User: Which surface of SsgA, from Streptosporangiales, does this helical minibinder cover?

Target: MNSATVSAELGLRLVVPDRTTVPLLAGLSYTADDPYAIRMAFHVGNDEPVEWIFARELLTVGIVRRVGDGDVQVWPARADGERTLHISLTSPFGQALFEVPLAPLTEFLHRTYELVPAGRETDFMDLDAELSNMLWSS

Starting binder: NLIERLLQFLLRVLQRIFGIRVRGVNPDDVNSSSVKLVKKAIKRAKKNASADKDKAIKALERAAEILEELVEEQ

Computed backbone of the complex, before any changes:
């Protein structure tokens, strides 16, 4: 099967206490088979990457204004004079803040919208069929 | 089981389409409190949703009503 995908790797920064930042690499991936979602794999230390799944629209709107609900907040900002997307992730064990350079993130998102335009996601996913199959497969 | 599968569907759609993570839900112990939290999250998704999300909202609402009925029958 030929699944259309978009991938990128970008450098970002993790904000730690005392206002310092640590450079990290993140792998971004998108597939038309899951057209609403962006997968971001954070390479922290020598362990397996920590993967988070974001709504594509959340990241896109976050470029313009603060958005999010509860554990995930995104907003536009600047770090060291460069435009960034700030991503805050909250868990019972703590909070992580990432500074994502805006230009490479925007280029990645643009490539995903070339693959599946905004508002056309339902051409690639049928939630009604998915729910019906779940109910009738017993 | 179907209760668990419906909950997973609801959580996945809320997270992946609307960017909402539902906290305080135990997939091993789905009860009326779990349904209440999910329905609250659907209200938040609906309040902020663009028009192209109407089908996803309707799917969430249908799945949540079915989940509620199944949980009430436990």
């Amino acid at each position: 099967m030929n699944s259309a995908t978009v991938s990128a790797e970008l450098g970002l920064r993790l904000v730690v206490p005392d206002r310092t930042t640590v450079p990290l690499l993140a792998g971004l991936s998108y597939t038309a088979d899951d057209p609403y979602a962006i997968r971001m794999a954070f390479h922290v230390g020598n362990d397996e990457p920590v993967e988070w799944i974001f709504a594509r629209e959340l990241l896109t709107v976050g470029i313009v204004r603060r958005v999010g609900d509860g554990d995930v907040q995104v907003w536009p900002a600047r770090a060291d004079g460069e435009r960034t997307l700030h991503i805050s992730l909250t868990s019972p064990f703590g909070q992580a803040l990432f500074e994502v350079p805006l230009a490479p993130l925007t280029e990645f998102l643009h490539r995903t919208y070339e693959l599946v335009p905004a508002g056309r996601e339902t051409d690639f996913m049928d939630l009604d069929a998915e729910l019906s199959n779940m109910l009738w497969s017993s | 089981n179907l209760i668990e599968r419906l909950l997973q569907f609801l959580l996945r759609v809320l997270q992946r389409i609307f960017g909402i993570r539902v906290r305080g839900v135990n997939p091993d112990d789905v009860n009326s409190s779990s349904v209440k939290l999910v329905k609250k999250a659907i209200k938040r998704a609906k309040k902020n949703a663009s028009a192209d999300k109407d089908k996803a909202i309707k799917a969430l609402e249908r799945a949540a009503e079915i989940l509620e009925e199944l949980v009430e029958e436990q």

Model: Its first and third helices lie against the target's helical stretch carrying Leu127, Leu131, Met134 and Leu135. It also reaches the target's Tyr36 and Trp52, and acidic residues such as Asp69 and Asp71. All structures and binding effects here are computed, not measured.

User: Briefly: R21P+R23E and binding?

Model: Predicted to impair it, so the starting design remains the parent sequence. In a binder loop, Arg21 rests on the target's Trp52 and Arg23 forms a salt bridge with its Asp71. Proline leaves Trp52, and glutamate sets a negative charge beside Asp71. Either could hurt.

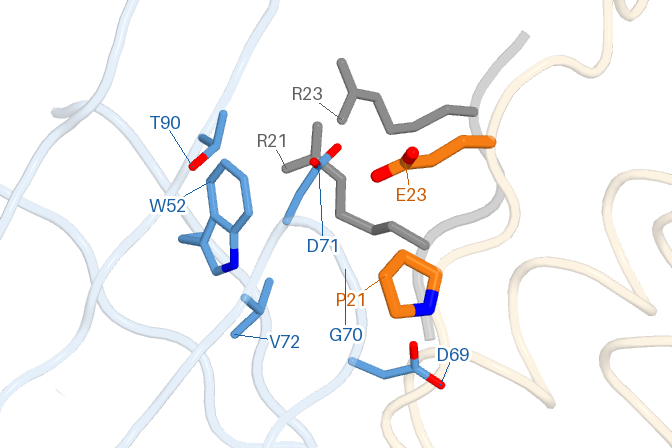
R21P+R23E near the target's Trp52, Asp69 and Asp71, with old side chains gray, new ones orange and target residues blue. The close-ups each come from a single predicted structure, whose polar contacts are dashed; the description keeps to bonds found in a majority of the models.

User: Does the K55H+A59T variant still hold onto the target as well as before?

Model: Yes, and even better in the prediction, so it becomes the parent sequence. On the binder's third helix, Lys55 has no steady contact and Ala59 only grazes the target. His55 and Thr59 both hydrogen-bond to the target's Asp128, and Thr59 also meets its Leu127. Threonine's hydroxyl and methyl plausibly suit this mixed surface, though the credit cannot be divided.

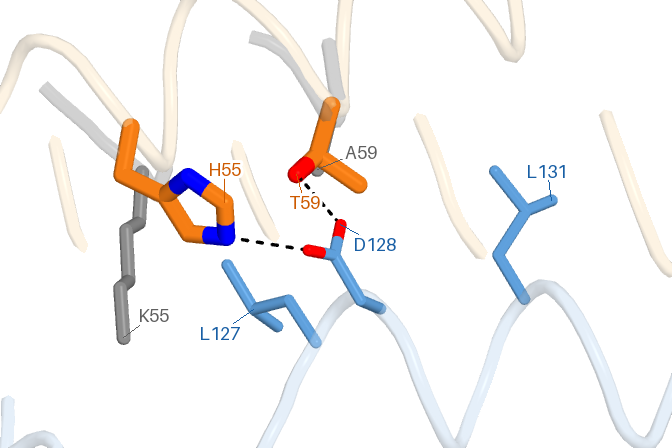
K55H+A59T beside the target's Leu127, Asp128 and Leu131.

User: Does R23I+S50A represent an improvement in binding?

Model: No, a predicted regression. Isoleucine cannot reproduce Arg23's salt bridge to the target's Asp71 or its hydrogen bond to the Thr90 backbone. Ala50, in another binder loop, loses serine's faint contact with the target's Glu57. Either polar loss may contribute.

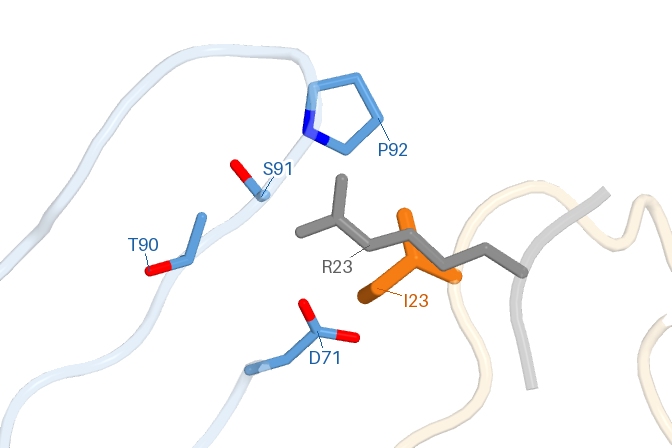
R23I near the target's Asp71 and Thr90.

User: Can I order L2F+R21Q without worrying about losing binding?

Model: No, binding is predicted to drop. Phe2, on the binder's first helix, touches the target's Met134 and Leu135 just as leucine does, while Gln21 trades the target's Trp52 for Asp71. Losing arginine against the aromatic ring may matter, but so may the bulkier Phe2.

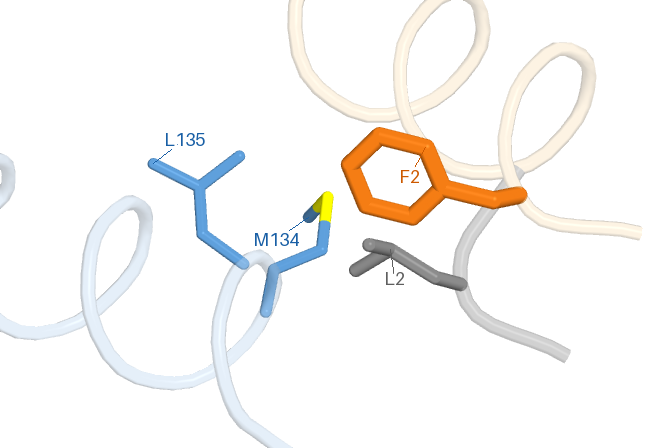
L2F beside the target's Met134 and Leu135.

User: Briefly: L6Q+R23Y and binding?

Model: Predicted to impair it severely. The variant has no reliable modelled placement, so its contacts are unknown. In the parent sequence, Leu6 on the first helix lies against the target's Met134, a greasy partner that polar glutamine probably suits poorly. Tyrosine also removes the charge that pairs Arg23 with the target's Asp71.

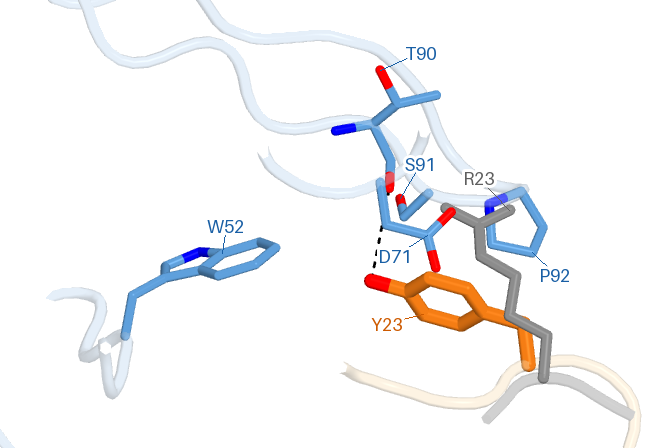
R23Y near the target's Trp52, Asp71 and Thr90.

User: Does R16Y+I17R hold onto the target as well as before?

Model: No, it is predicted to hold on far less well, with no trustworthy bound arrangement. On the binder's first helix, Arg16 pairs with the target's Asp34 and touches its Ala37 and Ile53, while Ile17 sits against its Tyr36 and Leu127. Removing a salt bridge and putting a long, charged side chain in a hydrophobic spot could both be costly.

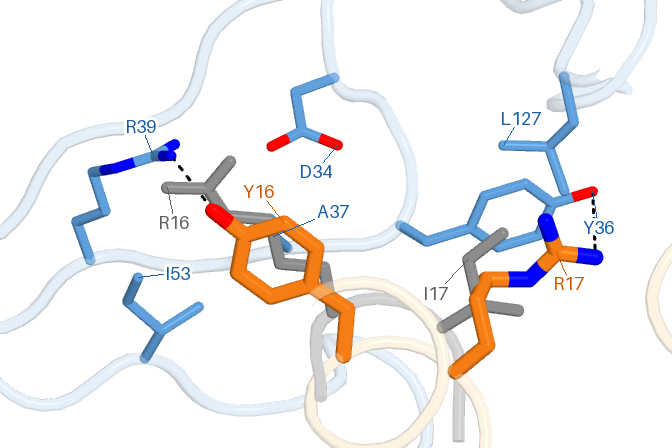
R16Y+I17R among the target's Asp34, Tyr36, Ala37, Ile53 and Leu127.

User: Is R23S+I66N an improvement?

Model: No, predicted binding is about the same, and the parent sequence stays. Ser23 gives up arginine's contacts with the target's Asp71 and Thr90, while Asn66, on the third helix, still touches its Leu135. Arg23 therefore seems dispensable here, unless Asn66 offsets its loss. The earlier declines may reflect the particular substitutes or their accompanying replacements.

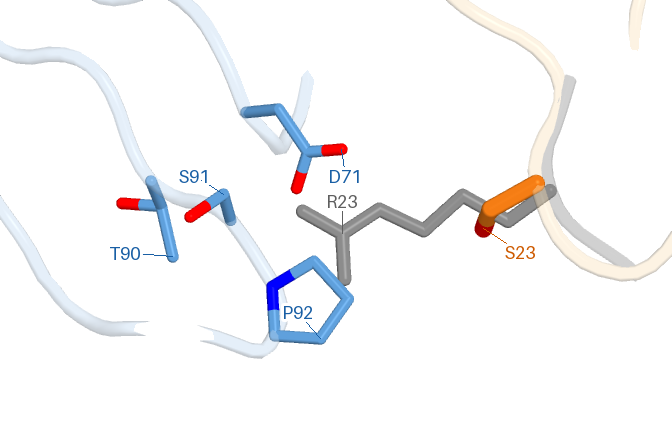
R23S near the target's Asp71 and Thr90.

User: Can I order R5Q+I17V without losing binding?

Model: Yes, predicted binding improves, and both replacements join the parent sequence. Gln5, on the first helix, still touches the target's Met134 but lacks arginine's hydrogen bond to its backbone. Val17 keeps the target's Tyr36 and lets go of Leu127, while the binder's Thr59 gains the target's Leu131. A smaller side chain may let the helices settle differently, but the contacts offer no clear explanation.

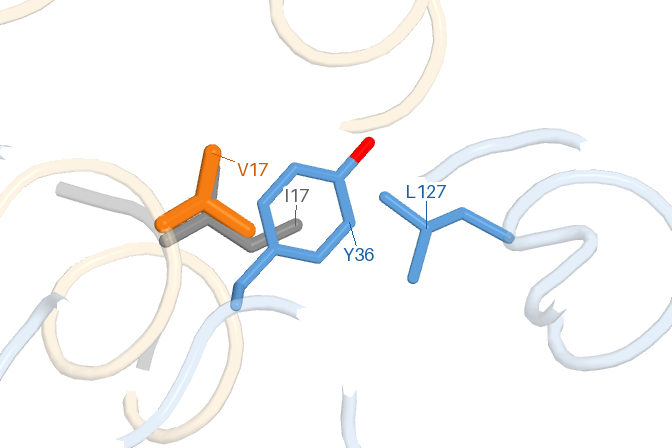
I17V beside the target's Tyr36 and Leu127.

User: Briefly: Q8R+Q15R and binding?

Model: Predicted to impair it. Both sit on the binder's first helix. Position 8 has no steady target contact either way, and position 15 goes from brushing the target's Ile53 and Ala55 to brushing only Ile53. Neither arginine finds an acidic partner on the target, but these small changes do not explain the decline.

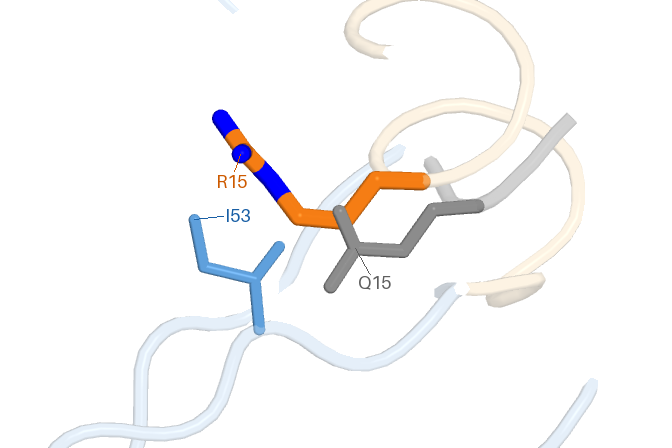
Q15R near the target's Ile53.

User: Does R21F+K53L hold on as well as before?

Model: No, it holds on less well in the prediction. Phe21 keeps the target's Trp52 and adds Asp71 and Val72. Leu53, on the third helix, keeps the target's Tyr36 but loses lysine's salt bridge to Glu57. The binder's Ile20 also leaves the target's Asp69. Positive charge may suit these acidic surroundings better than extra hydrophobic surface does.

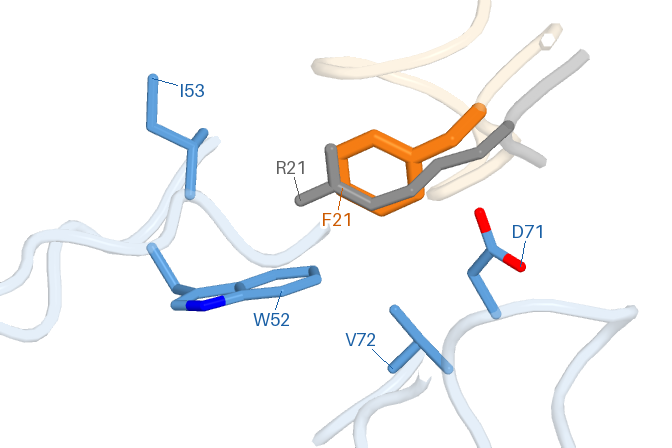
R21F beside the target's Trp52, Asp71 and Val72.

User: Does N31T+I66A represent an improvement?

Model: Yes, a predicted improvement, and it becomes the parent sequence. Loop position 31 makes no steady target contact either way. Ala66 only skims the target's Leu135, which the binder's Leu6 now reaches. The binder's Arg62 gains a salt bridge to the target's Asp128 and contact with Leu131, although Thr59 loses its hydrogen bond to Asp128. Less bulk at 66 may let neighbors fit better, but Thr31 could contribute too.

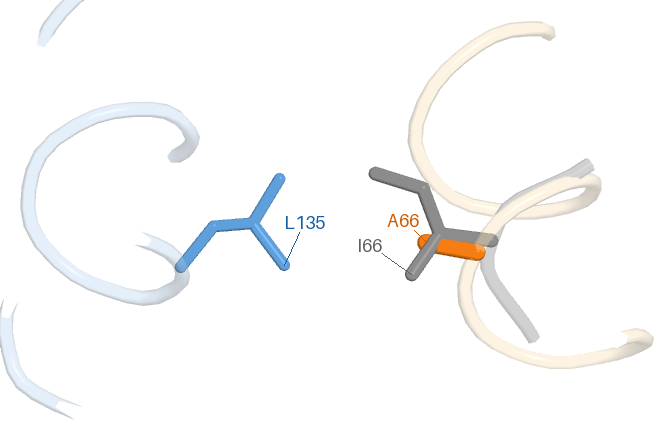
I66A beside the target's Leu135.

User: Can I order L6T+V17L without losing binding?

Model: No, predicted binding drops sharply. Thr6 hardly reaches the target's Met134 and Leu135, both of which leucine covers, while Leu17 retains its Tyr36. New hydrogen bonds from the binder's His55 and Thr59 to the target's Asp128 do not compensate. Both variants with a polar residue at 6 fare much worse, suggesting that leucine matters there, though neither isolates it.

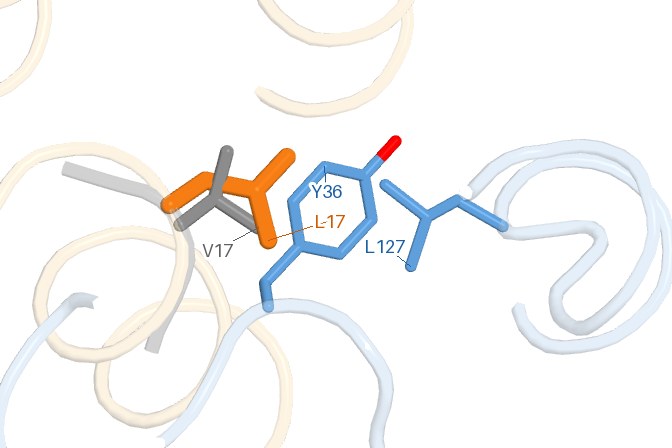
V17L beside the target's Tyr36 and Leu127.

User: Briefly: A51P+D52H and binding?

Model: Essentially no predicted effect, so neither is kept. At the start of the binder's third helix, position 51 stays clear of the target. His52 removes aspartate's like-charge pairing with the target's Glu57 and Glu121 and touches its Gly119, while the binder's Lys53 loses the target's Tyr36. These changes may cancel, or simply matter little.

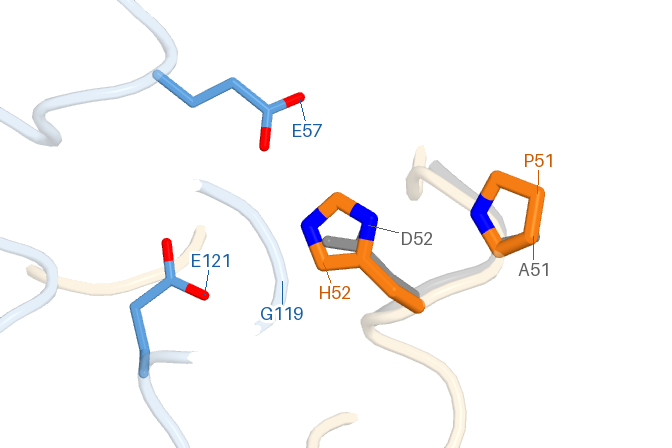
A51P+D52H near the target's Glu57, Gly119 and Glu121.

User: Does Q15R+K39R hold on as well as before?

Model: No, it is predicted to hold on less well. Arg15 brushes the target's Ile53 and Ala55 as glutamine does, and position 39 on the binder's second helix makes no steady contact. The contacts leave this unexplained, but a second decline involving Q15R casts suspicion on that replacement.

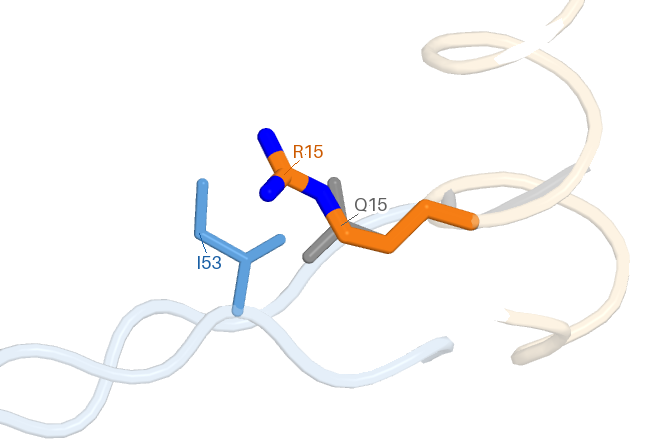
Q15R near the target's Ile53.

User: Is N1S+I42T an improvement?

Model: No, predicted binding is neither better nor worse, and the parent sequence stands. Neither the binder's first residue nor position 42 on its second helix steadily touches the target, before or after. Its Ala66 sits more firmly against the target's Leu135, with no evident benefit.

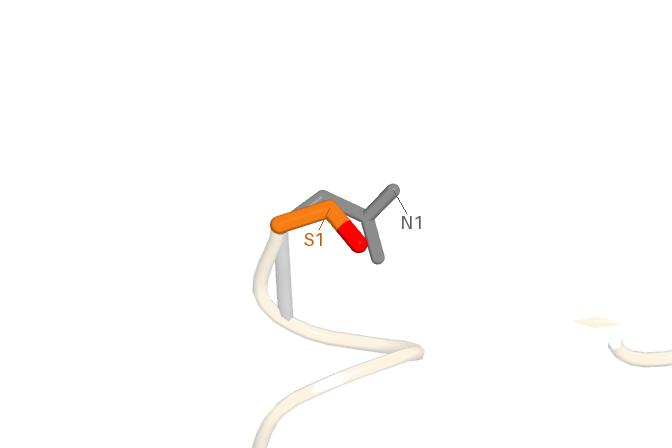
N1S, with no target residue close enough to be drawn.

User: Can I order D52H+E73A without losing binding?

Model: Yes, predicted binding holds steady, though the variant is not carried forward. His52 again swaps the nearby negative charges for contact with the target's Gly119, and the binder's Ser50 gains a hydrogen bond to the target's Glu57. Position 73, near the binder's end, stays off the interface. Relieving the repulsion at 52 apparently buys little.

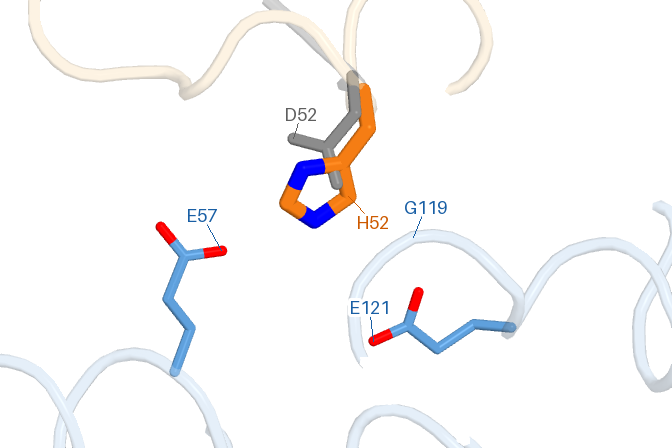
D52H near the target's Glu57, Gly119 and Glu121.

User: Which design comes out best, and what does this target want?

Model: The best carries R5Q+I17V+N31T+K55H+A59T+I66A. Its predicted binding is far better than the starting design's, with a confidently modelled interface.

Final binder: NLIEQLLQFLLRVLQRVFGIRVRGVNPDDVTSSSVKLVKKAIKRAKKNASADKDHAIKTLERAAEALEELVEEQ

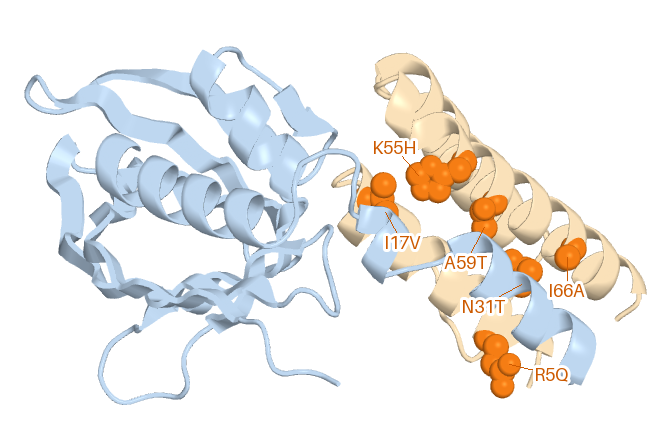
The whole final complex, with the target pale blue, the binder pale orange and side chains that differ from the start as orange spheres.

The predictions favor hydrophobic cover for the target's Leu127, Leu131, Met134 and Leu135, supplied by the binder's Leu2, Leu6, Phe9, Val13 and Ala63, together with Thr59. They also favor compact residues in the binder, with valine at 17 against the target's Tyr36 and alanine at 66. The binder's His55 ends up hydrogen-bonded to Tyr36.

Around that core, the favored design meets acids with positive side chains. The binder's Arg12, Arg16, Arg44, Lys53 and Arg62 pair with the target's Glu130, Asp34, Asp69, Glu57 and Asp128, respectively. Binder Arg21 rests on the target's Trp52, and every variant replacing it fares worse, whereas Arg23's bridge to the target's Asp71 seems less essential.

In the binder, the predictions argue against polar residues at 6, arginine at 15, arginine or leucine at 17, and giving up Arg16 or Lys53. Because every replacement comes paired with another, these single-position preferences remain inferences.